Side-chain swaps in a nanobody against carbonic anhydrase

The target was a carbonic anhydrase from Bacillota.

Target sequence: MNYTREKLLNGNKRYLISSNSNLRIDTAENGQKPYAVVLCCSDSRVIPEKIFDADIGELFVIRVAGNVLDNHQMGSIEYALKHLNCNHIIVLGHTGCGAVHAAITKKGDGFIKHITDEICKAIGDEKDEYNACKLNALYAANRLKTELLENSSASNIVIECAIYDIKSGEVEWL

Starting nanobody, numbered sequentially rather than by an antibody scheme: QVQLVESGGGLVQAGGSLRLSCAASGSVLSRNVVGWYRQAPGKQRELVAAISRLGFTIYADSVKGRFTLSRDNAKNTVYLQMNSLKPEDTAVYYCNVYEGEHYWGQGTQVTVSS

Backbone model:
């Protein structure tokens, strides 16, 4: 058995003991009712459920490198709006984002180029990584408003932008 | 094709104020994130402030509390109110928008004398 698989198996064993089995069973039987959609980076240091002290079924999370949007992220968010009646969307950027850094330095290639090209739409000539992370989040929120929500019949939808500081652990709301 | 026109630059004494305008035809500014950037001689162009369609704003730390963005969607115009100006604010100021590609205006010179 390889080391990685062993770590995952042992982690799952601990999860079965420590997790809220009542929530796990209830949501399996009755469905999820998340109170927020979170679009965030795939960065292993960004864990929305830990950041926001959320449990099973509370957040609908979309994770992608650089918290960028393409049709799959748009479709995931639309699903939560239409089918889960989740009316609150958080675009959560973070400091020290490798995808933002790659966009600033023009180092995206292969499939990564799809991500860095999207970030470049947001950041223009910005070279400061903190400012670039903020611009990237604003751009994603703007795209959600323009491309998804203006053509939606749903009302009372709230979009918010925030930046998670990977060092301090604090969330700065924009 | 998008054309951006900056205006409102000039010479002002330290402590003074200026209001920059960025105008475009149509609705391009009202539906996009609009950024103000500046470039001082010998330096890289840097973000000053940005505003989203939703009204979210970013300000560079060096201008927080002194500069204010606003948007007039009816006129398709974005304003940068610059108060308490300092000599280090001297630069060419550009507005920027992405609409299929990045568009930049020609810039407007701001000079703050000591």
């Amino acid at each position: 058995m390889n080391y990685t698989r062993e770590k995952l198996l042992n982690g799952n064993k601990r999860y079965l003991i420590s997790s809220n089995s009542n929530l796990r069973i209830d949501t399996a039987e009755n469905g999820q009712k998340p109170y927020a959609v979170v679009l965030c980076c795939s960065d292993s240091r960004v864990i929305p459920e830990k950041i926001f002290d959320a449990d099973i079924g509370e957040l609908f999370v979309i994770r992608v490198a650089g918290n960028v949007l393409d049709n799959h992220q748009m479709g995931s968010i639309e699903y939560a709006l239409k089918h889960l009646n989740c009316n609150h969307i958080i675009v959560l950027g973070h400091t020290g984002c490798g995808a933002v850094h790659a966009a600033i330095t023009k180092k995206g290639d292969g499939f990564i180029k799809h991500i860095t090209d999207e970030i470049c739409k947001a950041i223009g000539d910005e070279k400061d990584e903190y400012n670039a992370c903020k611009l990237n989040a604003l751009y994603a929120a703007n795209r959600l408003k323009t491309e998804l929500l203006e053509n939606s019949s749903a009302s009372n939808i709230v979009i918010e932008c925030a930046i998670y500081d990977i060092k301090s652990g604090e969330v700065e709301w924009l | 094709q998008v054309q951006l026109v900056e205006s409102g630059g000039g010479l002002v004494q330290a402590g003074g104020s200026l209001r920059l305008s960025c105008a475009a035809s149509g609705s391009v500014l009202s539906r996009n994130v609009v950024g103000w950037y500046r470039q001082a001689p010998g330096k890289q162009r840097e973000l000053v402030a940005a505003i989203s369609r939703l009204g979210f704003t970013i300000y560079a730390d060096s201008v927080k509390g002194r500069f204010t963005l606003s948007r007039d969607n009816a006129k398709n115009t974005v304003y940068l109110q610059m108060n308490s100006l300092k000599p280090e604010d001297t630069a060419v100021y550009y507005c920027n928008v992405y609409e299929g590609e990045h568009y930049w205006g020609q810039g407007t010179q701001v000079t703050v004398s000591s």

All structures and outcomes described here were predicted by computation, and none was measured.

The first mutant, Arg53→Ala + Leu54→Phe in the binder's CDR2, ranked far better than the starting design. Ala53 kept the backbone hydrogen bond to target Asn142 but gave up the arginine's salt bridge to Glu150 and hydrogen bond to Thr146. Leu54 had rested against target Ala141, Lys145 and Ile159, whereas Phe54 lay against Lys145 and Thr146. An aromatic ring may suit the hydrocarbon stem of that lysine, but this mutant could not separate the two swaps. Both were carried forward in the parent, the best design so far.

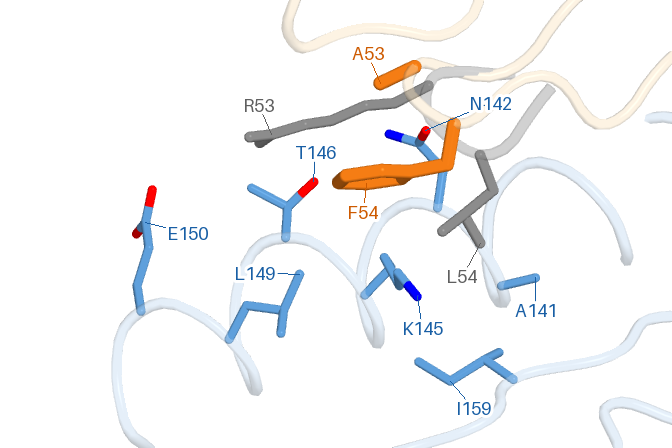
Arg53→Ala + Leu54→Phe near target Asn142, Lys145, Thr146 and Glu150, with old side chains gray, new ones orange and target residues blue. Dashes in these pictures mark polar contacts in a single prediction; the text counts only contacts that most of the models share.

With Tyr98→Leu in CDR3, computed binding went down sharply. Leucine preserved the tyrosine's contact with target Lys121 and added Tyr139. However, binder His102 lost its hold on target Cys120 and Lys121, bonding instead to the Gly124 backbone, and binder Leu47 lost its backbone hydrogen bond to target Glu126. The tyrosine may have helped keep these other contacts aligned, and it was retained.

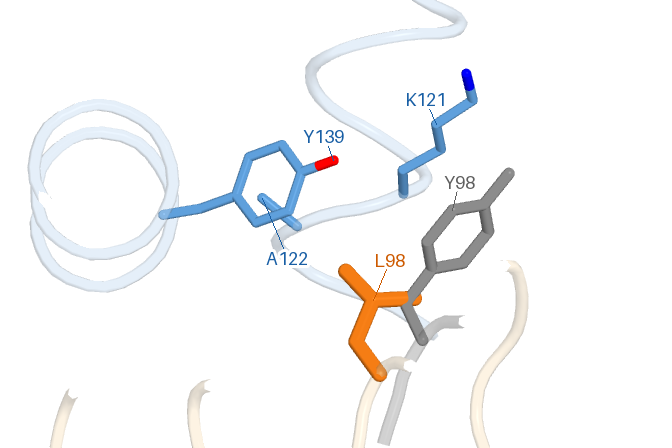
Tyr98→Leu beside target Lys121, Ala122 and Tyr139.

Ser52→Leu + Phe54→Glu greatly underperformed the parent in silico. Ser52 had nestled against target Leu138 and Asn142, and Phe54 against Lys145 and Thr146, but the mutant could not be placed reliably on the target. Crowding at position 52, a charge in place of the ring at 54, or both could have been responsible.

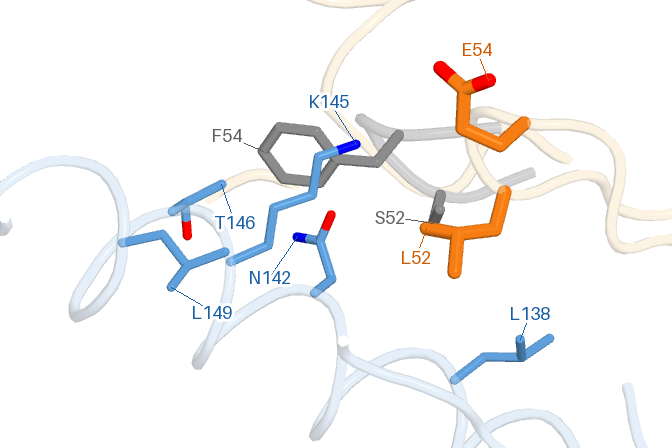
Ser52→Leu + Phe54→Glu near target Leu138, Asn142, Lys145 and Thr146.

The CDR1 swap Leu29→Phe was predicted to be beneficial and became part of the parent. Neither side chain touched the target consistently, although binder Trp104 gained a contact with target Asp125. The larger residue might have adjusted how the binder's loops sat, but direct contacts did not explain the gain.

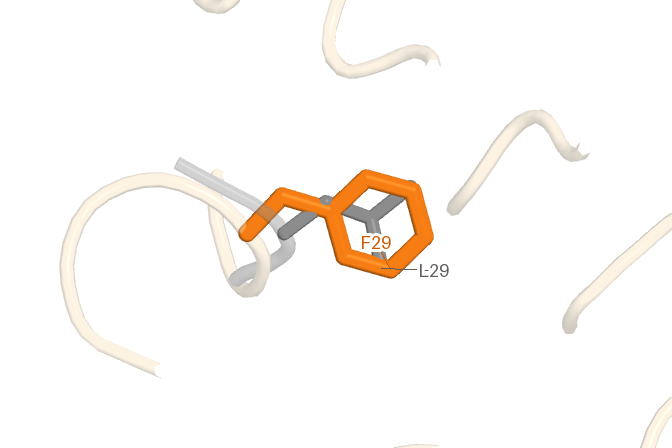
Leu29→Phe, with no target residue close enough to be drawn.

Phe54→Leu, which restored the starting residue, ranked worse. Leucine reached target Ala141 and Ile159 as well as Lys145, the ring's partner in this parent. Elsewhere, binder Leu47 gained packing against target Glu126, while binder Tyr59 lost a backbone hydrogen bond to target Lys134. This single swap showed that Phe54 had value of its own, and that touching more residues need not improve a design.

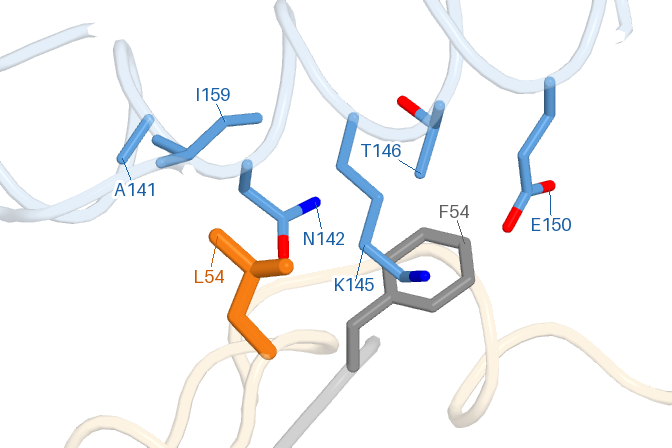
Phe54→Leu beside target Ala141, Lys145 and Ile159.

Gly100→Asp in CDR3 was predicted to be neutral, and the parent stayed as it was. Neither residue made a lasting contact with the target, so the new carboxylate presumably had little to attract or repel. An added contact between binder Val33 and target Tyr139 brought no evident advantage.

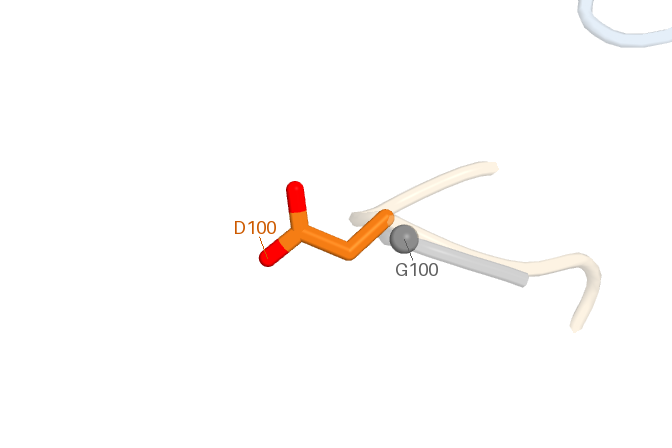
Gly100→Asp, with no target residue within drawing range.

The Ser52→Met mutant was predicted to bind far worse. Where serine had fitted against target Leu138 and Asn142, methionine left the complex without a dependable arrangement. Position 52 was changed alone this time, and the result suggested a space too tight for a long side chain, even a flexible one.

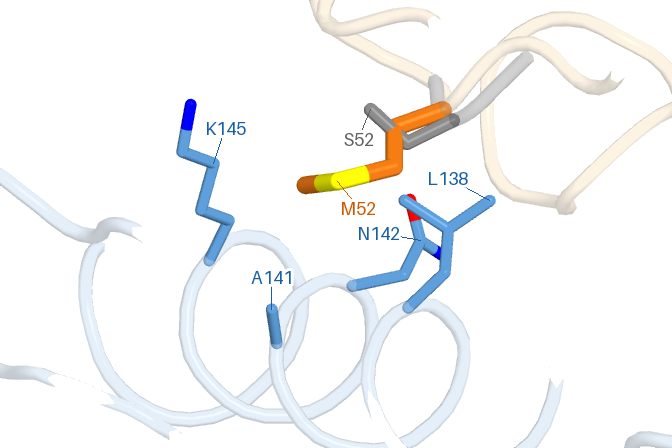
Ser52→Met near target Leu138, Ala141, Asn142 and Lys145.

Computed binding fell steeply with Ile58→Gly in CDR2. The isoleucine had covered a largely nonpolar patch formed by target Lys134, Leu135, Leu138 and Leu174, and without it the binder's position was uncertain. Glycine has no side chain to bury against those leucines, and it may also have loosened the binder's backbone.

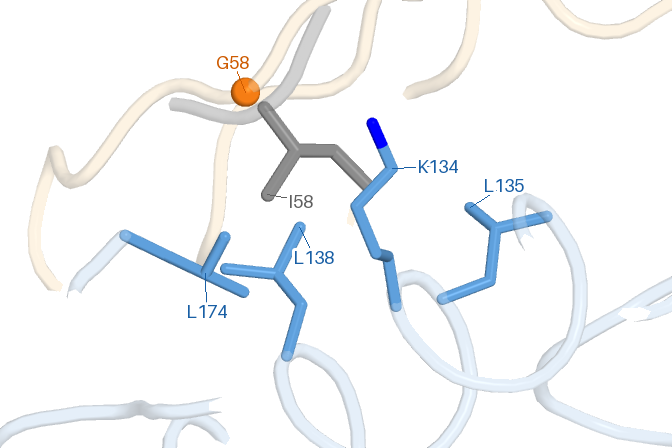
Ile58→Gly laid onto the parent's pose, with target Lys134, Leu135, Leu138 and Leu174.

Ser52→Ile ranked far below the parent. No trustworthy complex emerged to show what replaced the serine's contacts with target Leu138 and Asn142. Leucine, methionine and isoleucine had now all appeared here in much poorer mutants. Each is both larger than serine and nonpolar, so either crowding or loss of the hydroxyl could account for the pattern.

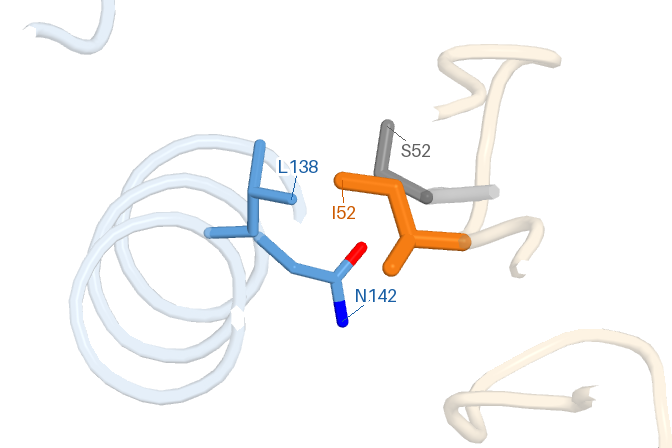
Ser52→Ile beside target Leu138 and Asn142.

The double swap Val33→Thr + Ala50→Ser was predicted to be strongly deleterious. In the parent, Val33 pressed against target Leu138 and Asn142, while Ala50 only grazed Leu135 and Leu138. The mutant had no well-defined placement. Both swaps introduced hydroxyls near the target's leucines, where shedding water without gaining a hydrogen bond would be costly, but neither could be blamed individually.

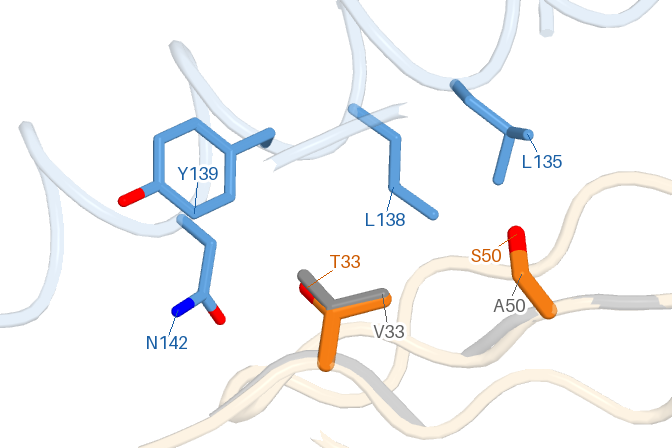
Val33→Thr + Ala50→Ser laid onto the parent's pose, with target Leu135, Leu138, Tyr139 and Asn142.

Ile58→Val underperformed in silico. Valine, shorter by one carbon, still met target Lys134, Leu138 and Leu174 but no longer reached Leu135, and a new contact between binder Val33 and target Tyr139 did not compensate. The setback was milder than with glycine, consistent with a patch that rewarded being fully covered.

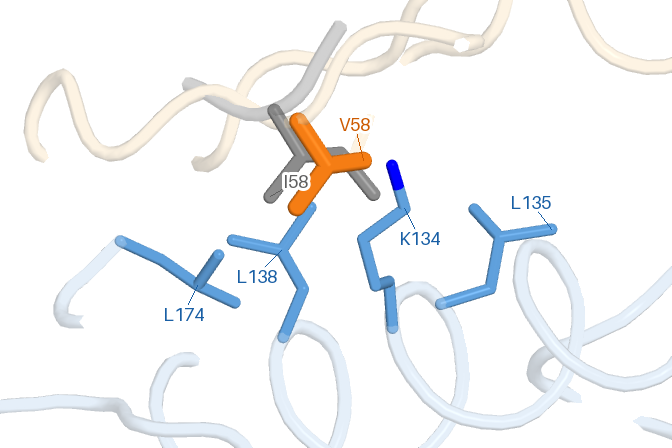
Ile58→Val among target Lys134, Leu135, Leu138 and Leu174.

For Tyr98→Arg, the prediction was much worse binding. Tyrosine had leaned on target Lys121, whereas the arginine mutant could not be positioned with confidence. A positive charge beside that lysine was probably unfavorable. Since uncharged leucine had also fared badly, however, loss of the tyrosine ring was the simpler shared explanation.

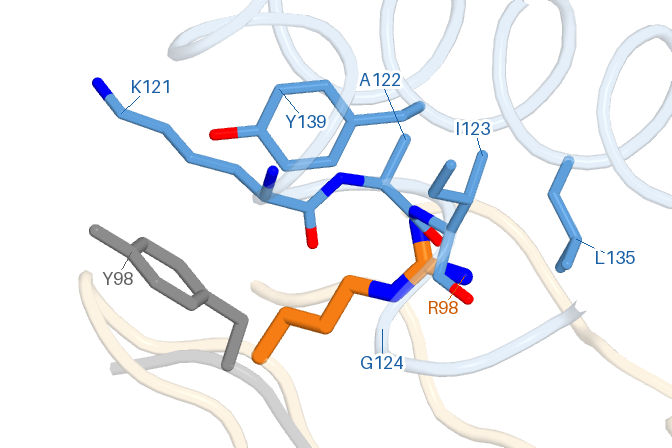
Tyr98→Arg laid onto the parent's pose, near target Lys121, Ala122 and Tyr139.

Computed binding went up with Phe56→Leu in CDR2, and this mutant became the parent. Leucine kept the contact with target Leu138 and exchanged Ile159 for Cys161, while binder Phe54 picked up target Ile159. The smaller side chain may have preserved the hydrophobic packing while leaving room for the neighboring ring to settle.

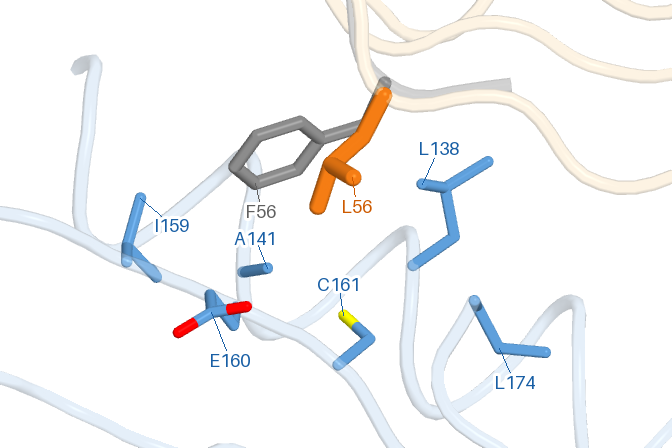
Phe56→Leu near target Leu138, Ile159 and Cys161.

Ile58→Trp + Tyr59→Asp ranked far worse than the new parent. Tryptophan touched target Asn131 and Lys134 but abandoned Leu135, Leu138 and Leu174, suggesting that it was too bulky for the isoleucine's place. Asp59 merely brushed target Lys134, to which Tyr59 had made a backbone hydrogen bond. Binder Lys64 also lost its salt bridge to target Glu172, and gains elsewhere, including a hydrogen bond from binder Tyr37 to the target Ile123 backbone, did not make up the difference. Either swap could have contributed.

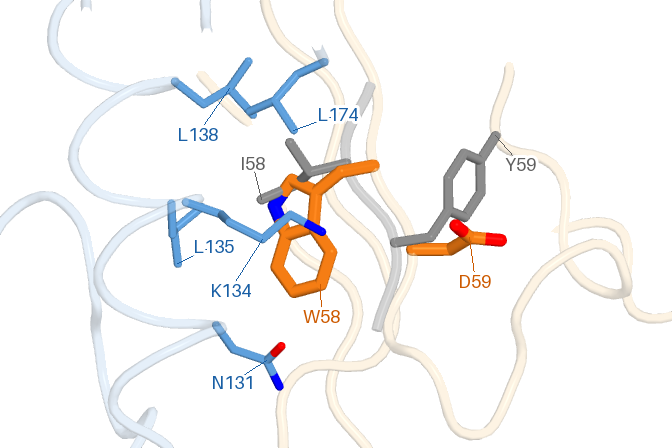
Ile58→Trp + Tyr59→Asp near target Asn131, Lys134, Leu135, Leu138 and Leu174.

Val33→Ala in CDR1 was predicted to be highly deleterious. Valine had sat against target Leu138 and Asn142, and trimming it to a methyl group left no reliable model of the complex. A gap in the packing was a plausible cause. Together with the earlier threonine-containing mutant, this hinted that both size and nonpolar character mattered here.

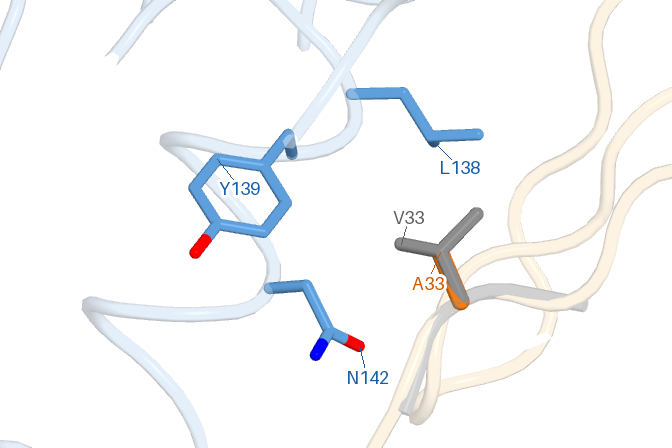
Val33→Ala laid onto the parent's pose, with target Leu138, Tyr139 and Asn142.

The Phe54→Pro mutant underperformed by a wide margin in silico. Proline stayed in touch with target Ala141 and Lys145 but fell short of Ile159, and binder Leu56 came away from target Leu138. Its compact ring offers less surface than phenylalanine, and its constrained backbone may also have distorted CDR2.

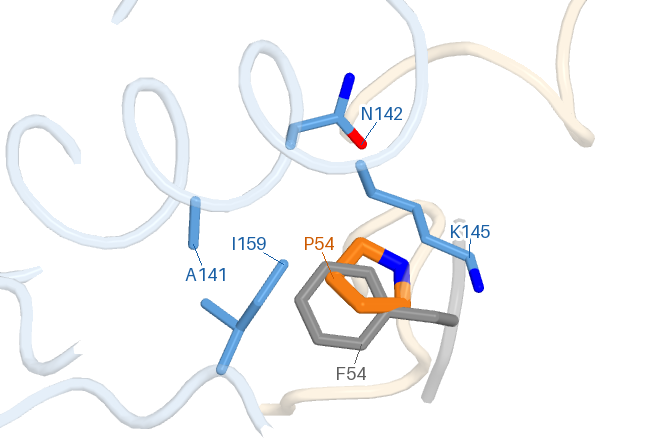
Phe54→Pro beside target Ala141, Asn142, Lys145 and Ile159.

With Leu56→Glu + His102→Leu, computed binding dropped heavily. Glu56 formed a salt bridge with target Lys145 in place of the leucine's packing against Leu138 and Cys161, and binder Phe54 shifted from target Ala141 and Ile159 to Thr146. In CDR3, Leu102 touched only target Gly124, losing the histidine's hydrogen bonds to the Cys120 and Lys121 backbone. The salt bridge apparently could not repay these losses, though the share of each swap remained unknown.

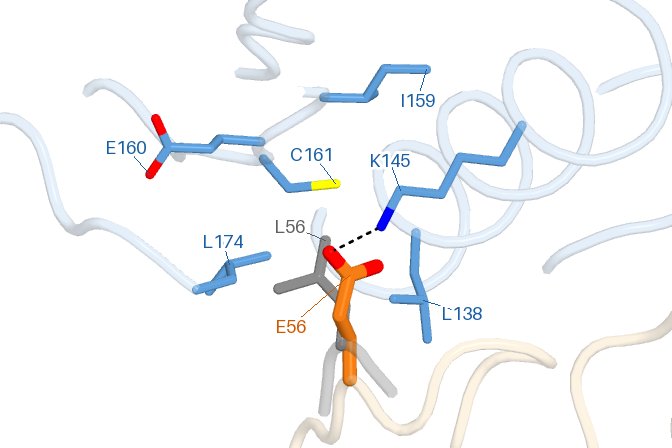
The Leu56→Glu swap near target Leu138, Lys145, Ile159 and Cys161.

Arg31→Thr in CDR1 ranked about level with the parent and was not adopted. Threonine kept the backbone hydrogen bond to target Asn142, and binder Tyr37 gained a hydrogen bond to the backbone of target Ile123. Because position 31 engaged the target through its main chain, the side chain probably mattered little.

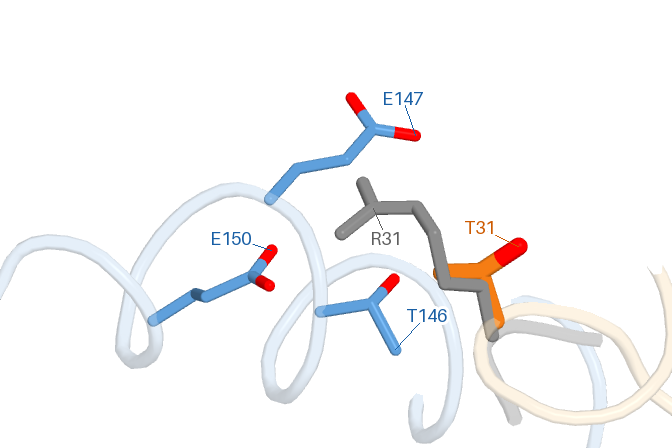
Arg31→Thr near target Thr146, Glu147 and Glu150.

The best design overall carried Leu29→Phe + Arg53→Ala + Leu54→Phe + Phe56→Leu. It ranked far better than the starting nanobody, and its interface was predicted with confidence.

Final sequence: QVQLVESGGGLVQAGGSLRLSCAASGSVFSRNVVGWYRQAPGKQRELVAAISAFGLTIYADSVKGRFTLSRDNAKNTVYLQMNSLKPEDTAVYYCNVYEGEHYWGQGTQVTVSS

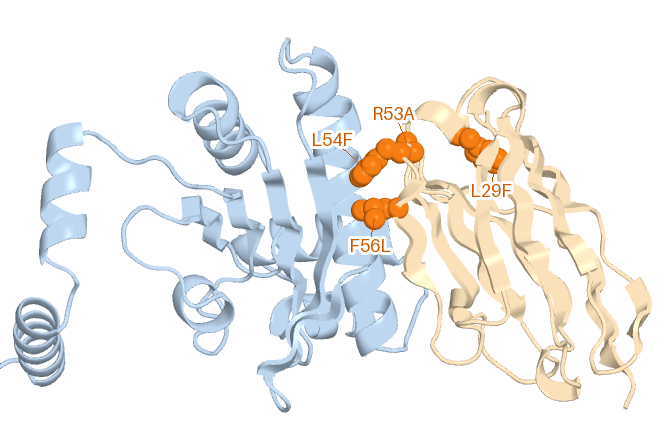
The final complex, with the target pale blue, the binder pale orange and the side chains that differ from the start as orange spheres.

The predictions favored a binder that covered the target's nonpolar surface around Leu135, Leu138, Ala141, Ile159, Cys161 and Leu174 with closely fitted side chains. CDR2 supplied most of them: an aromatic ring at 54, leucine in preference to phenylalanine at 56, and isoleucine at 58. Beside target Leu138 and Asn142, the preferred binder residues were valine at 33 and the small, polar serine at 52. In CDR3, tyrosine was favored at 98, against target Lys121, and the best design kept His102 hydrogen-bonded to the target backbone, although that histidine was never tested alone.

Around this core, binder positions 31, 47, 53 and 59 made backbone hydrogen bonds, and framework Arg45 and Lys64 formed salt bridges with target Asp125 and Glu172, respectively. Phenylalanine was favored at binder position 29 without a steady contact, while 31 and 100 tolerated the swaps tried. The predictions argued against large nonpolar residues at 52, smaller ones at 33 or 58, proline at 54, and leucine or arginine at 98. Less directly, the double mutants warned against tryptophan at 58 and against bringing charges or new hydroxyls into the hydrophobic contact, even when a salt bridge was gained.